# Tuning a minibinder against a bacterial host attachment protein

The target is a host attachment protein from a Gammaproteobacteria bacterium: MDNKWVLVANASEAYLYETERLGKEMHLIKTFSHPESRAKGAELVSDRPGRTKADSGYGMATRGDPDEAKALEADRFARELADVLNKGRTNNAYRYLALAAAPHFQGLLKSHLNEHTLEKVTHIISKDFTTCDLRELPKRLKENAQEFALN

The starting minibinder has 73 residues: QELTPEEAKKMSDDDLQKLFLKFFSLNRALLRVVENFDGSPASKAKRKAIKAKHKKTIAQLNKVAEVRYQRSQ

Backbone model:
């Protein structure tokens, strides 16, 4: 009964699957979207919530740089995804975790994962497979996986 | 037209699979459109409508996925 969660993500979209084992049939649990990571600067201005530039406390927002705005949005998305994985770990929703994303986004995800969740990561796939054909996806993930043995 | 959870629970596995693939493909197509918005005032109403359709598509995809996932348990 060792269920594995597989997160397939990039900075703007993510797909969370469950499987018995990498390379086997996967069942989509949830889809996430964060189009702001690729939006033009004008589209990054929220008309409302959150607001609180003062509330952020991070003080790193510089004015007008589109690449910095996209980096902030990518980090926000990584935090959202990591929160889901951390809560899933706390709730024992999975025993093992595989992360599939390009290296930069892997780093963002890992920076928001707590140590208990990181200990469940058994596979890293350092490639963006979000556009992969669903029928080919299990095979491609298995073929590209770096396995971390806990021996 | 939005699918209700009760309607989804009554669908066959094959029909759920077809609907899943439809929403999955539509989700990706709409994401590409949303990502390419330039923010011009002339297209504001259209951009808002497409963003709303994309959010509905994700919600529908997640409903179908949840039913299929529960059946796999």
């Amino acid at each position: 009964m060792d269920n594995k969660w597989v997160l397939v993500a990039n900075a703007s979209e993510a797909y969370l699957y469950e499987t018995e084992r990498l390379g086997k049939e996967m069942h989509l649990i949830k889809t996430f979207s964060h189009p702001e990571s690729r939006a033009k600067g004008a589209e990054l201005v929220s008309d409302r919530p959150g607001r609180t530039k003062a509330d952020s406390g991070y003080g790193m927002a510089t004015r007008g740089d589109p690449d910095e705005a996209k980096a902030l949005e990518a980090d926000r998305f990584a935090r959202e995804l990591a929160d889901v994985l951390n809560k899933g770990r706390t709730n024992n929703a999975y025993r093992y975790l595989a992360l599939a994303a390009a290296p930069h986004f892997q780093g963002l995800l890992k920076s928001h994962l707590n140590e208990h969740t990181l200990e469940k990561v058994t596979h890293i796939i350092s490639k963006d497979f979000t556009t992969c054909d669903l029928r080919e996806l299990p095979k491609r993930l298995k073929e590209n996986a770096q396995e971390f043995a806990l021996n | 037209q939005e699918l209700t959870p009760e309607e989804a629970k009554k669908m066959s596995d094959d029909d759920l699979q077809k609907l899943f693939l439809k929403f999955f493909s539509l989700n990706r197509a709409l994401l590409r459109v949303v990502e390419n918005f330039d923010g011009s005032p002339a297209s504001k109403a259209k951009r808002k409508a497409i963003k709303a359709k994309h959010k509905k598509t994700i919600a529908q995809l997640n409903k179908v996925a949840e039913v299929r996932y529960q059946r796999s348990q």

The binder's second and third helices lie across target strands bearing Glu13, Tyr15, Glu18 and Leu28 through Ser33. Nearby are the target's helical Pro35, Arg38 and Glu43 and its Thr130–Leu134 loop. Below, residues are the binder's unless assigned to the target.

All structures, and all verdicts on binding, are computed rather than measured. Each mutant is built on and compared with the baseline, the best design so far.

## L31F

Leu31, on helix 2, rests against target Glu13. What does a phenylalanine do there? Predicted affinity hardly moves, so the baseline stays. The ring adds contact with target Ser12, but Glu35 loses its hydrogen bond to that serine, and lost packing nearby may also offset the gain.

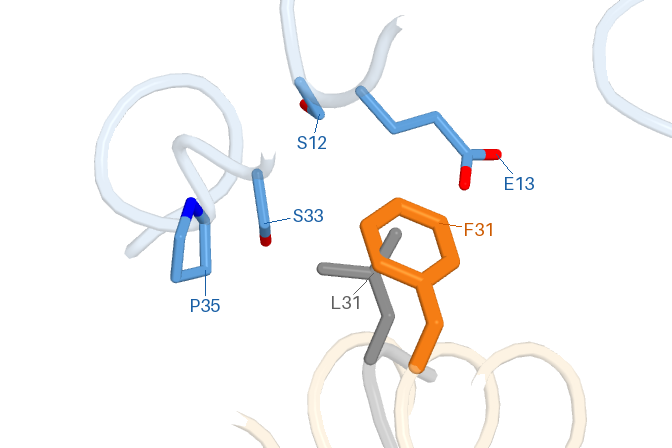
L31F near target Ser12, Glu13, Ser33 and Pro35, with the old side chain gray, the new orange and target residues blue. Throughout, dashed lines are the polar contacts of just the one model drawn; some don't hold up in repeat predictions, and the text doesn't count them.

## D38G, K51L, N62Y

Loop residue Asp38 grazes target Lys40. On helix 3, Lys51 pairs with target Glu43, and Asn62 hydrogen-bonds to the target's Thr31 backbone. What if all three change? Expected affinity falls sharply. No reliable binding arrangement emerges, perhaps because those polar links are removed.

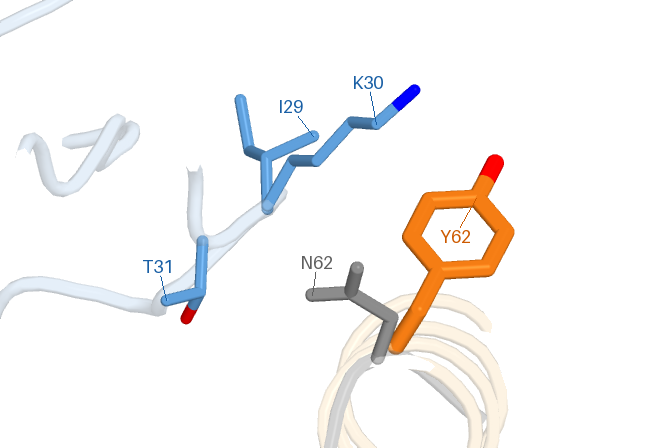
N62Y overlaid on the earlier pose, beside target Ile29, Lys30 and Thr31.

## E35M

Glu35, on helix 2, hydrogen-bonds to target Ser12 and forms a salt bridge with target Arg38. How does methionine compare? It is expected to enhance affinity, and joins the baseline. Only packing against target Arg38 remains. Methionine may win because it sheds water more cheaply than a carboxylate.

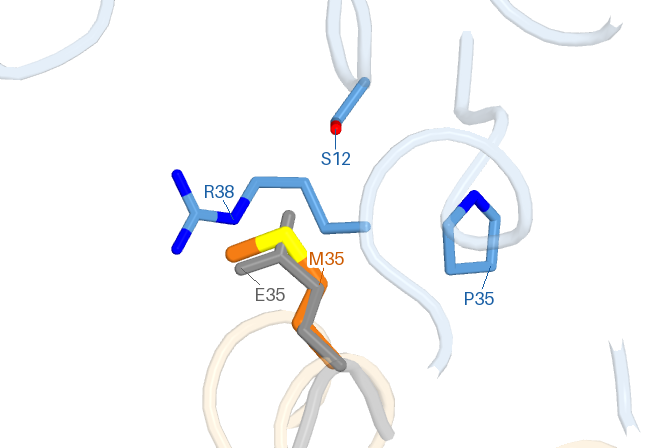
E35M beside target Ser12, Pro35 and Arg38.

## D38Y, G39Q, Y69R

Asp38 and Gly39 now lack stable contacts, while Tyr69 on helix 3 hydrogen-bonds to target Glu18. Do replacements help? They are expected to reduce affinity and are dropped. Tyr38 reaches target Pro35, Glu36 and Ala39, and Arg69 pairs with target Glu18. However, Asn27 and Lys51 lose their polar links, which may cost more.

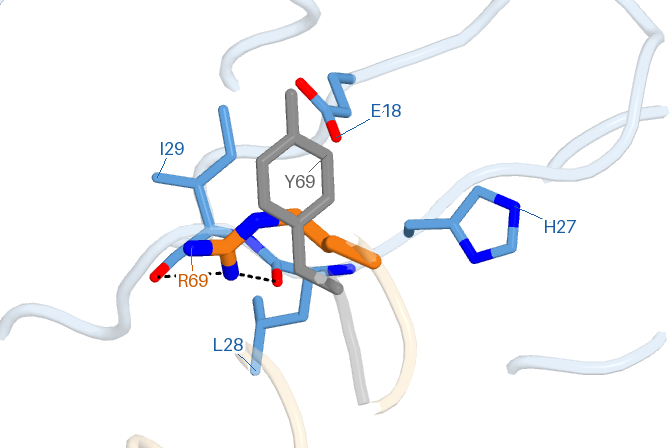
Y69R among target Glu18, His27, Leu28 and Ile29.

## F37M, N62M, A65K

Phe37, in the loop, brushes target Glu43, Asn62 holds the target's Thr31 backbone, and Ala65 on helix 3 meets target Leu28. How do these swaps fare? A large loss of affinity is expected, and the binder cannot be placed reliably. Methionine cannot reproduce asparagine's hydrogen bond, and lysine may crowd the target leucine.

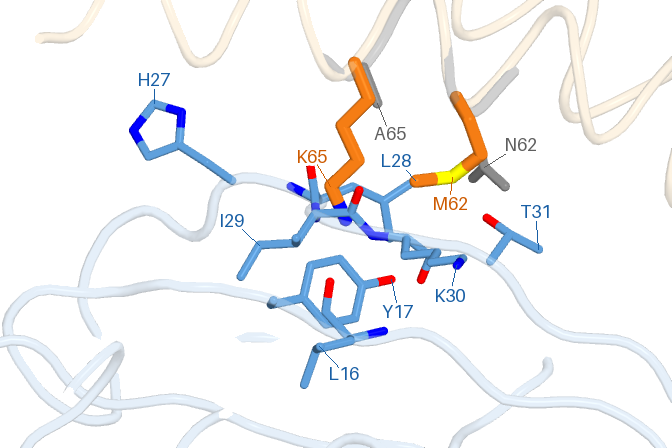
A65K and N62M overlaid on the earlier pose, near target Leu28, Lys30 and Thr31.

## N27I, L31G, F37D

Asn27 on helix 2 hydrogen-bonds to target Tyr15, Leu31 touches target Glu13 and Pro35, and Phe37 skims target Glu43. What follows from replacing them? Predicted affinity drops steeply. The binder shifts, Ile27 scarcely reaches target Tyr15, and Gly31 and Asp37 make no lasting contact. Glycine may also loosen the helix.

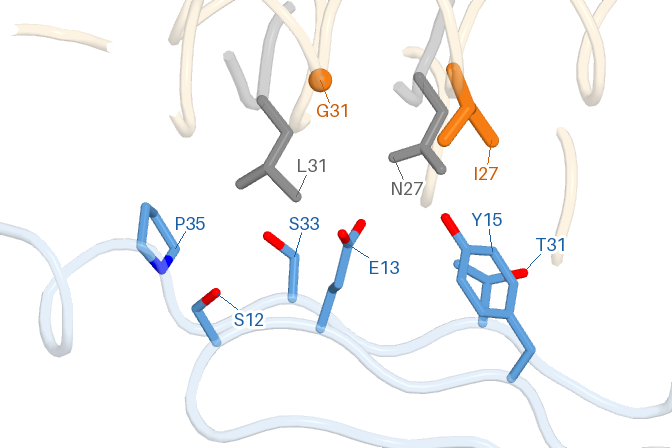
L31G and N27I near target Glu13, Tyr15 and Pro35.

## V34Y, F37E, L61K

Val34 on helix 2 sits against target Pro35, Phe37 near target Glu43, and Leu61 on helix 3 against target Leu28 and Thr31. Do bulk and charge suit these spots? The combination is expected to reduce affinity greatly. No convincing complex forms, possibly because lysine puts charge into nonpolar packing.

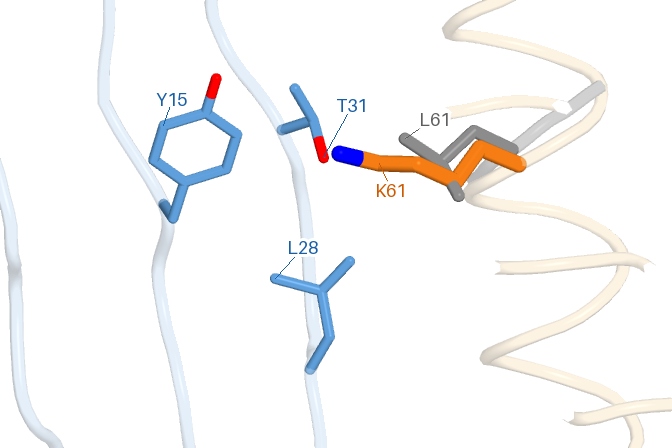
L61K overlaid on the earlier pose, near target Tyr15, Leu28 and Thr31.

## R28P, L31M, G39P

Arg28 on helix 2 hydrogen-bonds to the target backbone at Thr130 and Cys132. Leu31 meets target Glu13 and Pro35, and Gly39 is free. What do these swaps bring? Much lower expected affinity, with an uncertain pose. Pro28 forfeits arginine's bonds and probably distorts the helix.

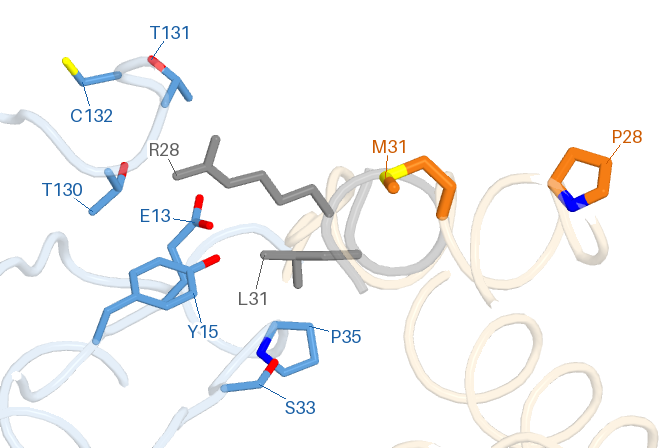
L31M and R28P overlaid on the earlier pose, near target Glu13, Pro35 and Thr130–Cys132.

## R28L, F37N, H54L, A65W

Arg28 grips the target loop and Ala65 meets target Leu28, while Phe37 and helix 3's His54 graze target Glu43 and Ser33, respectively. Can all four change? Doing so is expected to reduce affinity severely, leaving no dependable pose. Leucine lacks arginine's hydrogen-bond donors, and tryptophan may not fit.

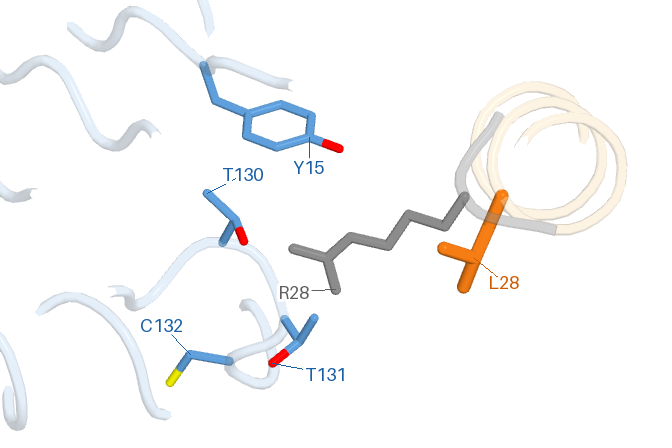
R28L overlaid on the earlier pose, near target Tyr15 and Thr130–Cys132.

## F24T, A65K, Q73K

Phe24 on helix 2 nestles against target Tyr15 and Leu134, Ala65 touches target Leu28, and terminal Gln73 brushes target Glu18. How does this trio respond? Predicted affinity plunges, and placement becomes uncertain. Losing the aromatic ring and adding charge at position 65 are both plausible causes.

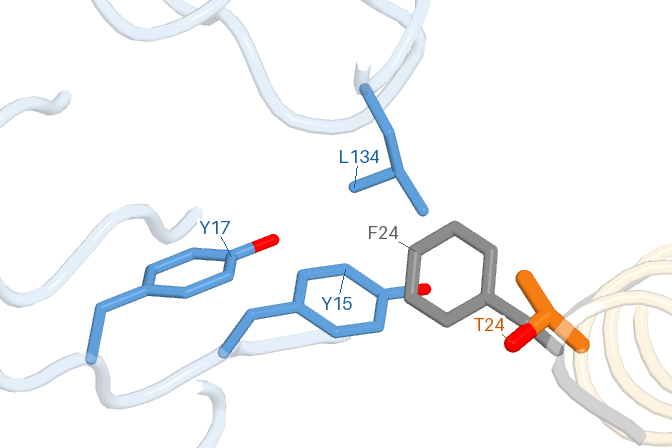
F24T overlaid on the earlier pose, beside target Tyr15, Tyr17 and Leu134.

## K22Y, I58M, Y69R

Lys22 on helix 2 has no stable partner, Ile58 on helix 3 just reaches target Thr31 and Ser33, and Tyr69 bonds to target Glu18. What does this set do? It is expected to enhance affinity and becomes the baseline.

Met58 lies against target Thr31 and Phe32. Arg69 contacts target Glu18 and Ile29 and hydrogen-bonds to the target's Leu28 backbone, while Tyr22 stays unengaged. Fuller coverage of the strand probably helps, though no single swap can be credited.

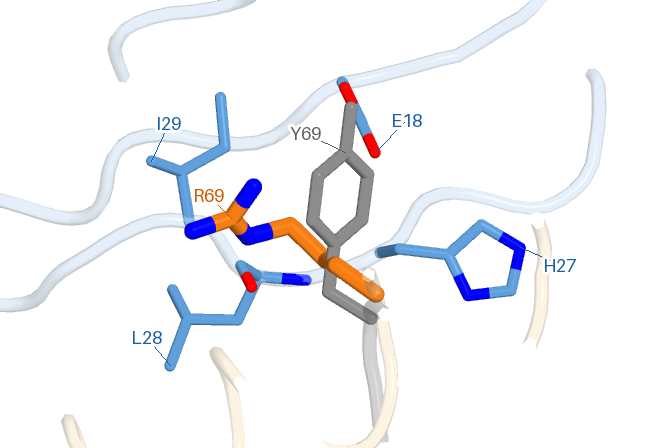
Y69R beside target Glu18, His27, Leu28 and Ile29.

## G39Q, K46E, H54Q, K56R

His54 lightly touches target Ser33, while Gly39 and helix 3's Lys46 and Lys56 have no regular contacts. Do these positions matter? Expected affinity rises, and all four swaps carry forward. Gln54 hydrogen-bonds to target Ser33, and the unchanged Asn36 to target Arg38. Those bonds may explain the gain, although the other swaps could act indirectly.

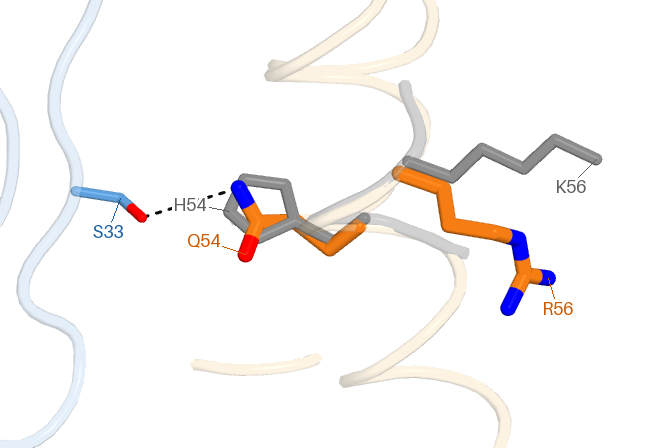
H54Q and K56R with target Ser33.

## L31H, R32N, L61A, R69E

Leu31 and Leu61 pack against the target strands, while Arg32 and Arg69 form salt bridges with target Glu13 and Glu18. What if all are exchanged? The mutant is expected to reduce affinity drastically, and its pose is unresolved. It probably sacrifices packing and both bridges, and Glu69 may repel target Glu18.

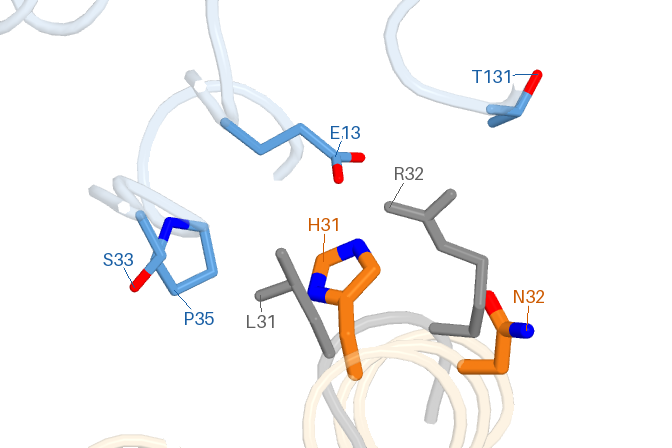
L31H and R32N overlaid on the earlier pose, near target Glu13, Ser33 and Pro35.

## V33Q, D38Y, S43Q

Asp38 now forms a salt bridge with target Lys40, whereas Val33 on helix 2 and loop residue Ser43 lack steady contacts. Where do these swaps lead? To a large drop in expected affinity. Tyr38 settles against target Pro35, Glu36 and Ala39, but that may not repay losing the bridge and Asn36's bond to target Arg38.

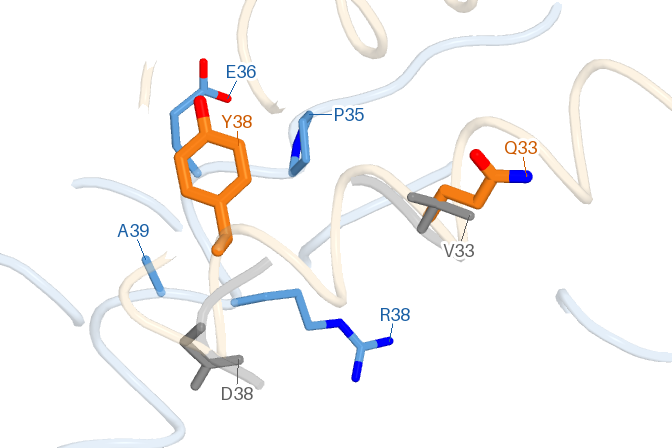
D38Y and V33Q near target Pro35, Glu36, Arg38 and Ala39, with the old binder overlaid on the new pose.

## L3K, V33Q, A45G

Leu3 near the N-terminus, Val33 and helix 3's Ala45 make no sustained target contact. Does changing them register? Predicted affinity is essentially unchanged, and the baseline stands. The new residues remain unengaged. V33Q and the loss of Asn36's bond both recur here, so suspicion for the previous result falls on D38Y, though S43Q is not excluded.

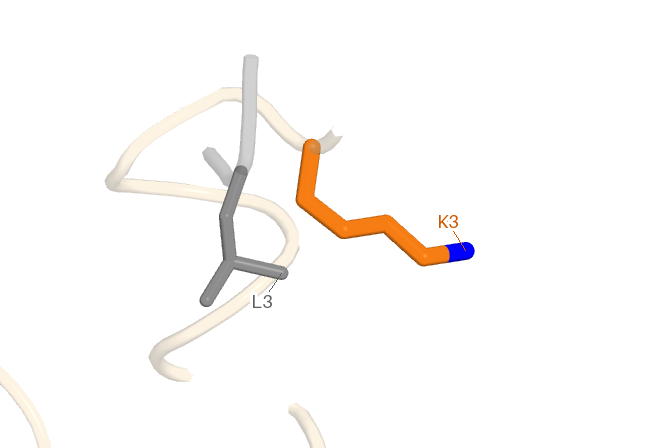
L3K, with no target residue close enough to draw.

## F24Y, R32H, Q54Y, N62Q

Phe24 meets target Tyr15 and Leu134, while Arg32, Gln54 and Asn62 make polar links to target Glu13, Ser33 and Thr31. Can other side chains serve? These are expected to reduce affinity substantially, and no trustworthy pose results. The polar links probably depend on precise reach and charge.

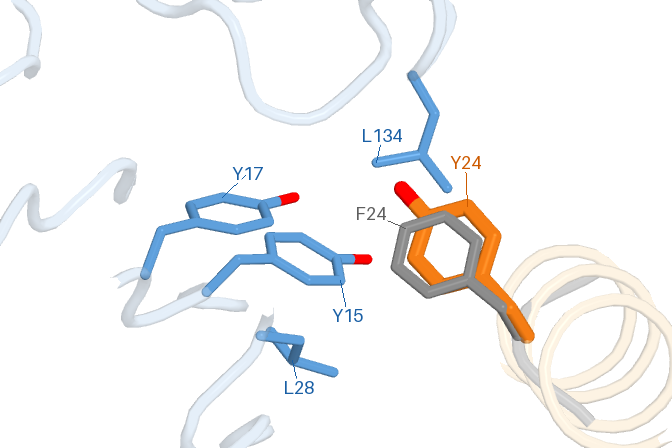
F24Y overlaid on the earlier pose, among target Tyr15, Tyr17, Leu28 and Leu134.

## E2Y

Glu2, near the N-terminus, has no stable target contact. What about tyrosine? Affinity is expected to stay about level, and the swap is not kept. Tyr2 finds no partner either, which likely explains the result.

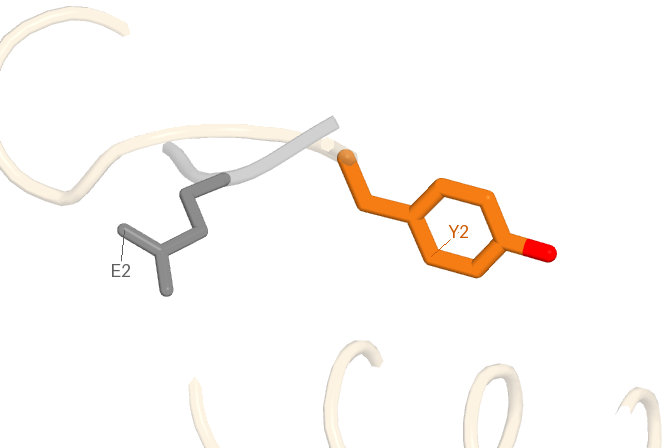
E2Y, with no target residue near enough to show.

## What this target wants

The best design combines K22Y, E35M, G39Q, K46E, H54Q, K56R, I58M and Y69R. Its interface is confidently modelled, and the swaps together are expected to enhance affinity greatly over the start.

Its sequence is: QELTPEEAKKMSDDDLQKLFLYFFSLNRALLRVVMNFDQSPASKAERKAIKAKQKRTMAQLNKVAEVRRQRSQ

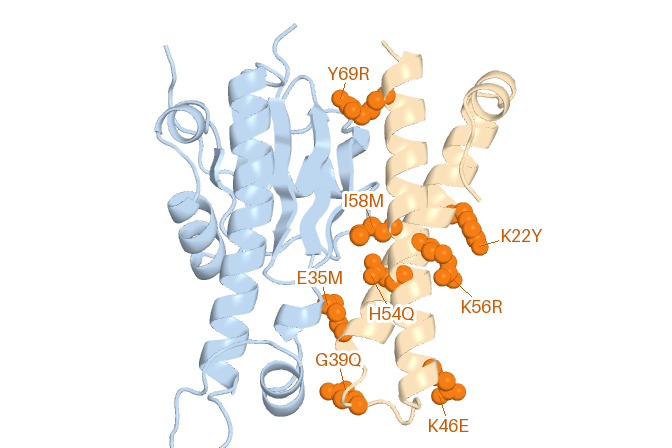
The final complex, with the target pale blue, the binder pale orange and changed side chains as orange spheres.

The predictions favor a nonpolar center: Phe20, Phe24, Leu61 and a small Ala65 over the target's Tyr15, Leu28 and Leu134 patch, with Met58 along target Thr31–Ser33. Leu31, Val34 and Met35 surround target Pro35, and methionine outperforms glutamate at position 35 despite giving up a salt bridge.

Around that center, they favor Arg28 and Asn62 bonding to target backbone, and Gln54 to target Ser33. Positive side chains at 32, 51 and 69 match target Glu13, Glu43 and Glu18, while Asp38 matches target Lys40.

The warnings come from combined swaps, so they are tentative. The predictions disfavor proline or glycine on helix 2's binding face, charge at 61, bulk at 65, tyrosine at 38, and replacing Phe24, Arg28, Arg32 or Asn62.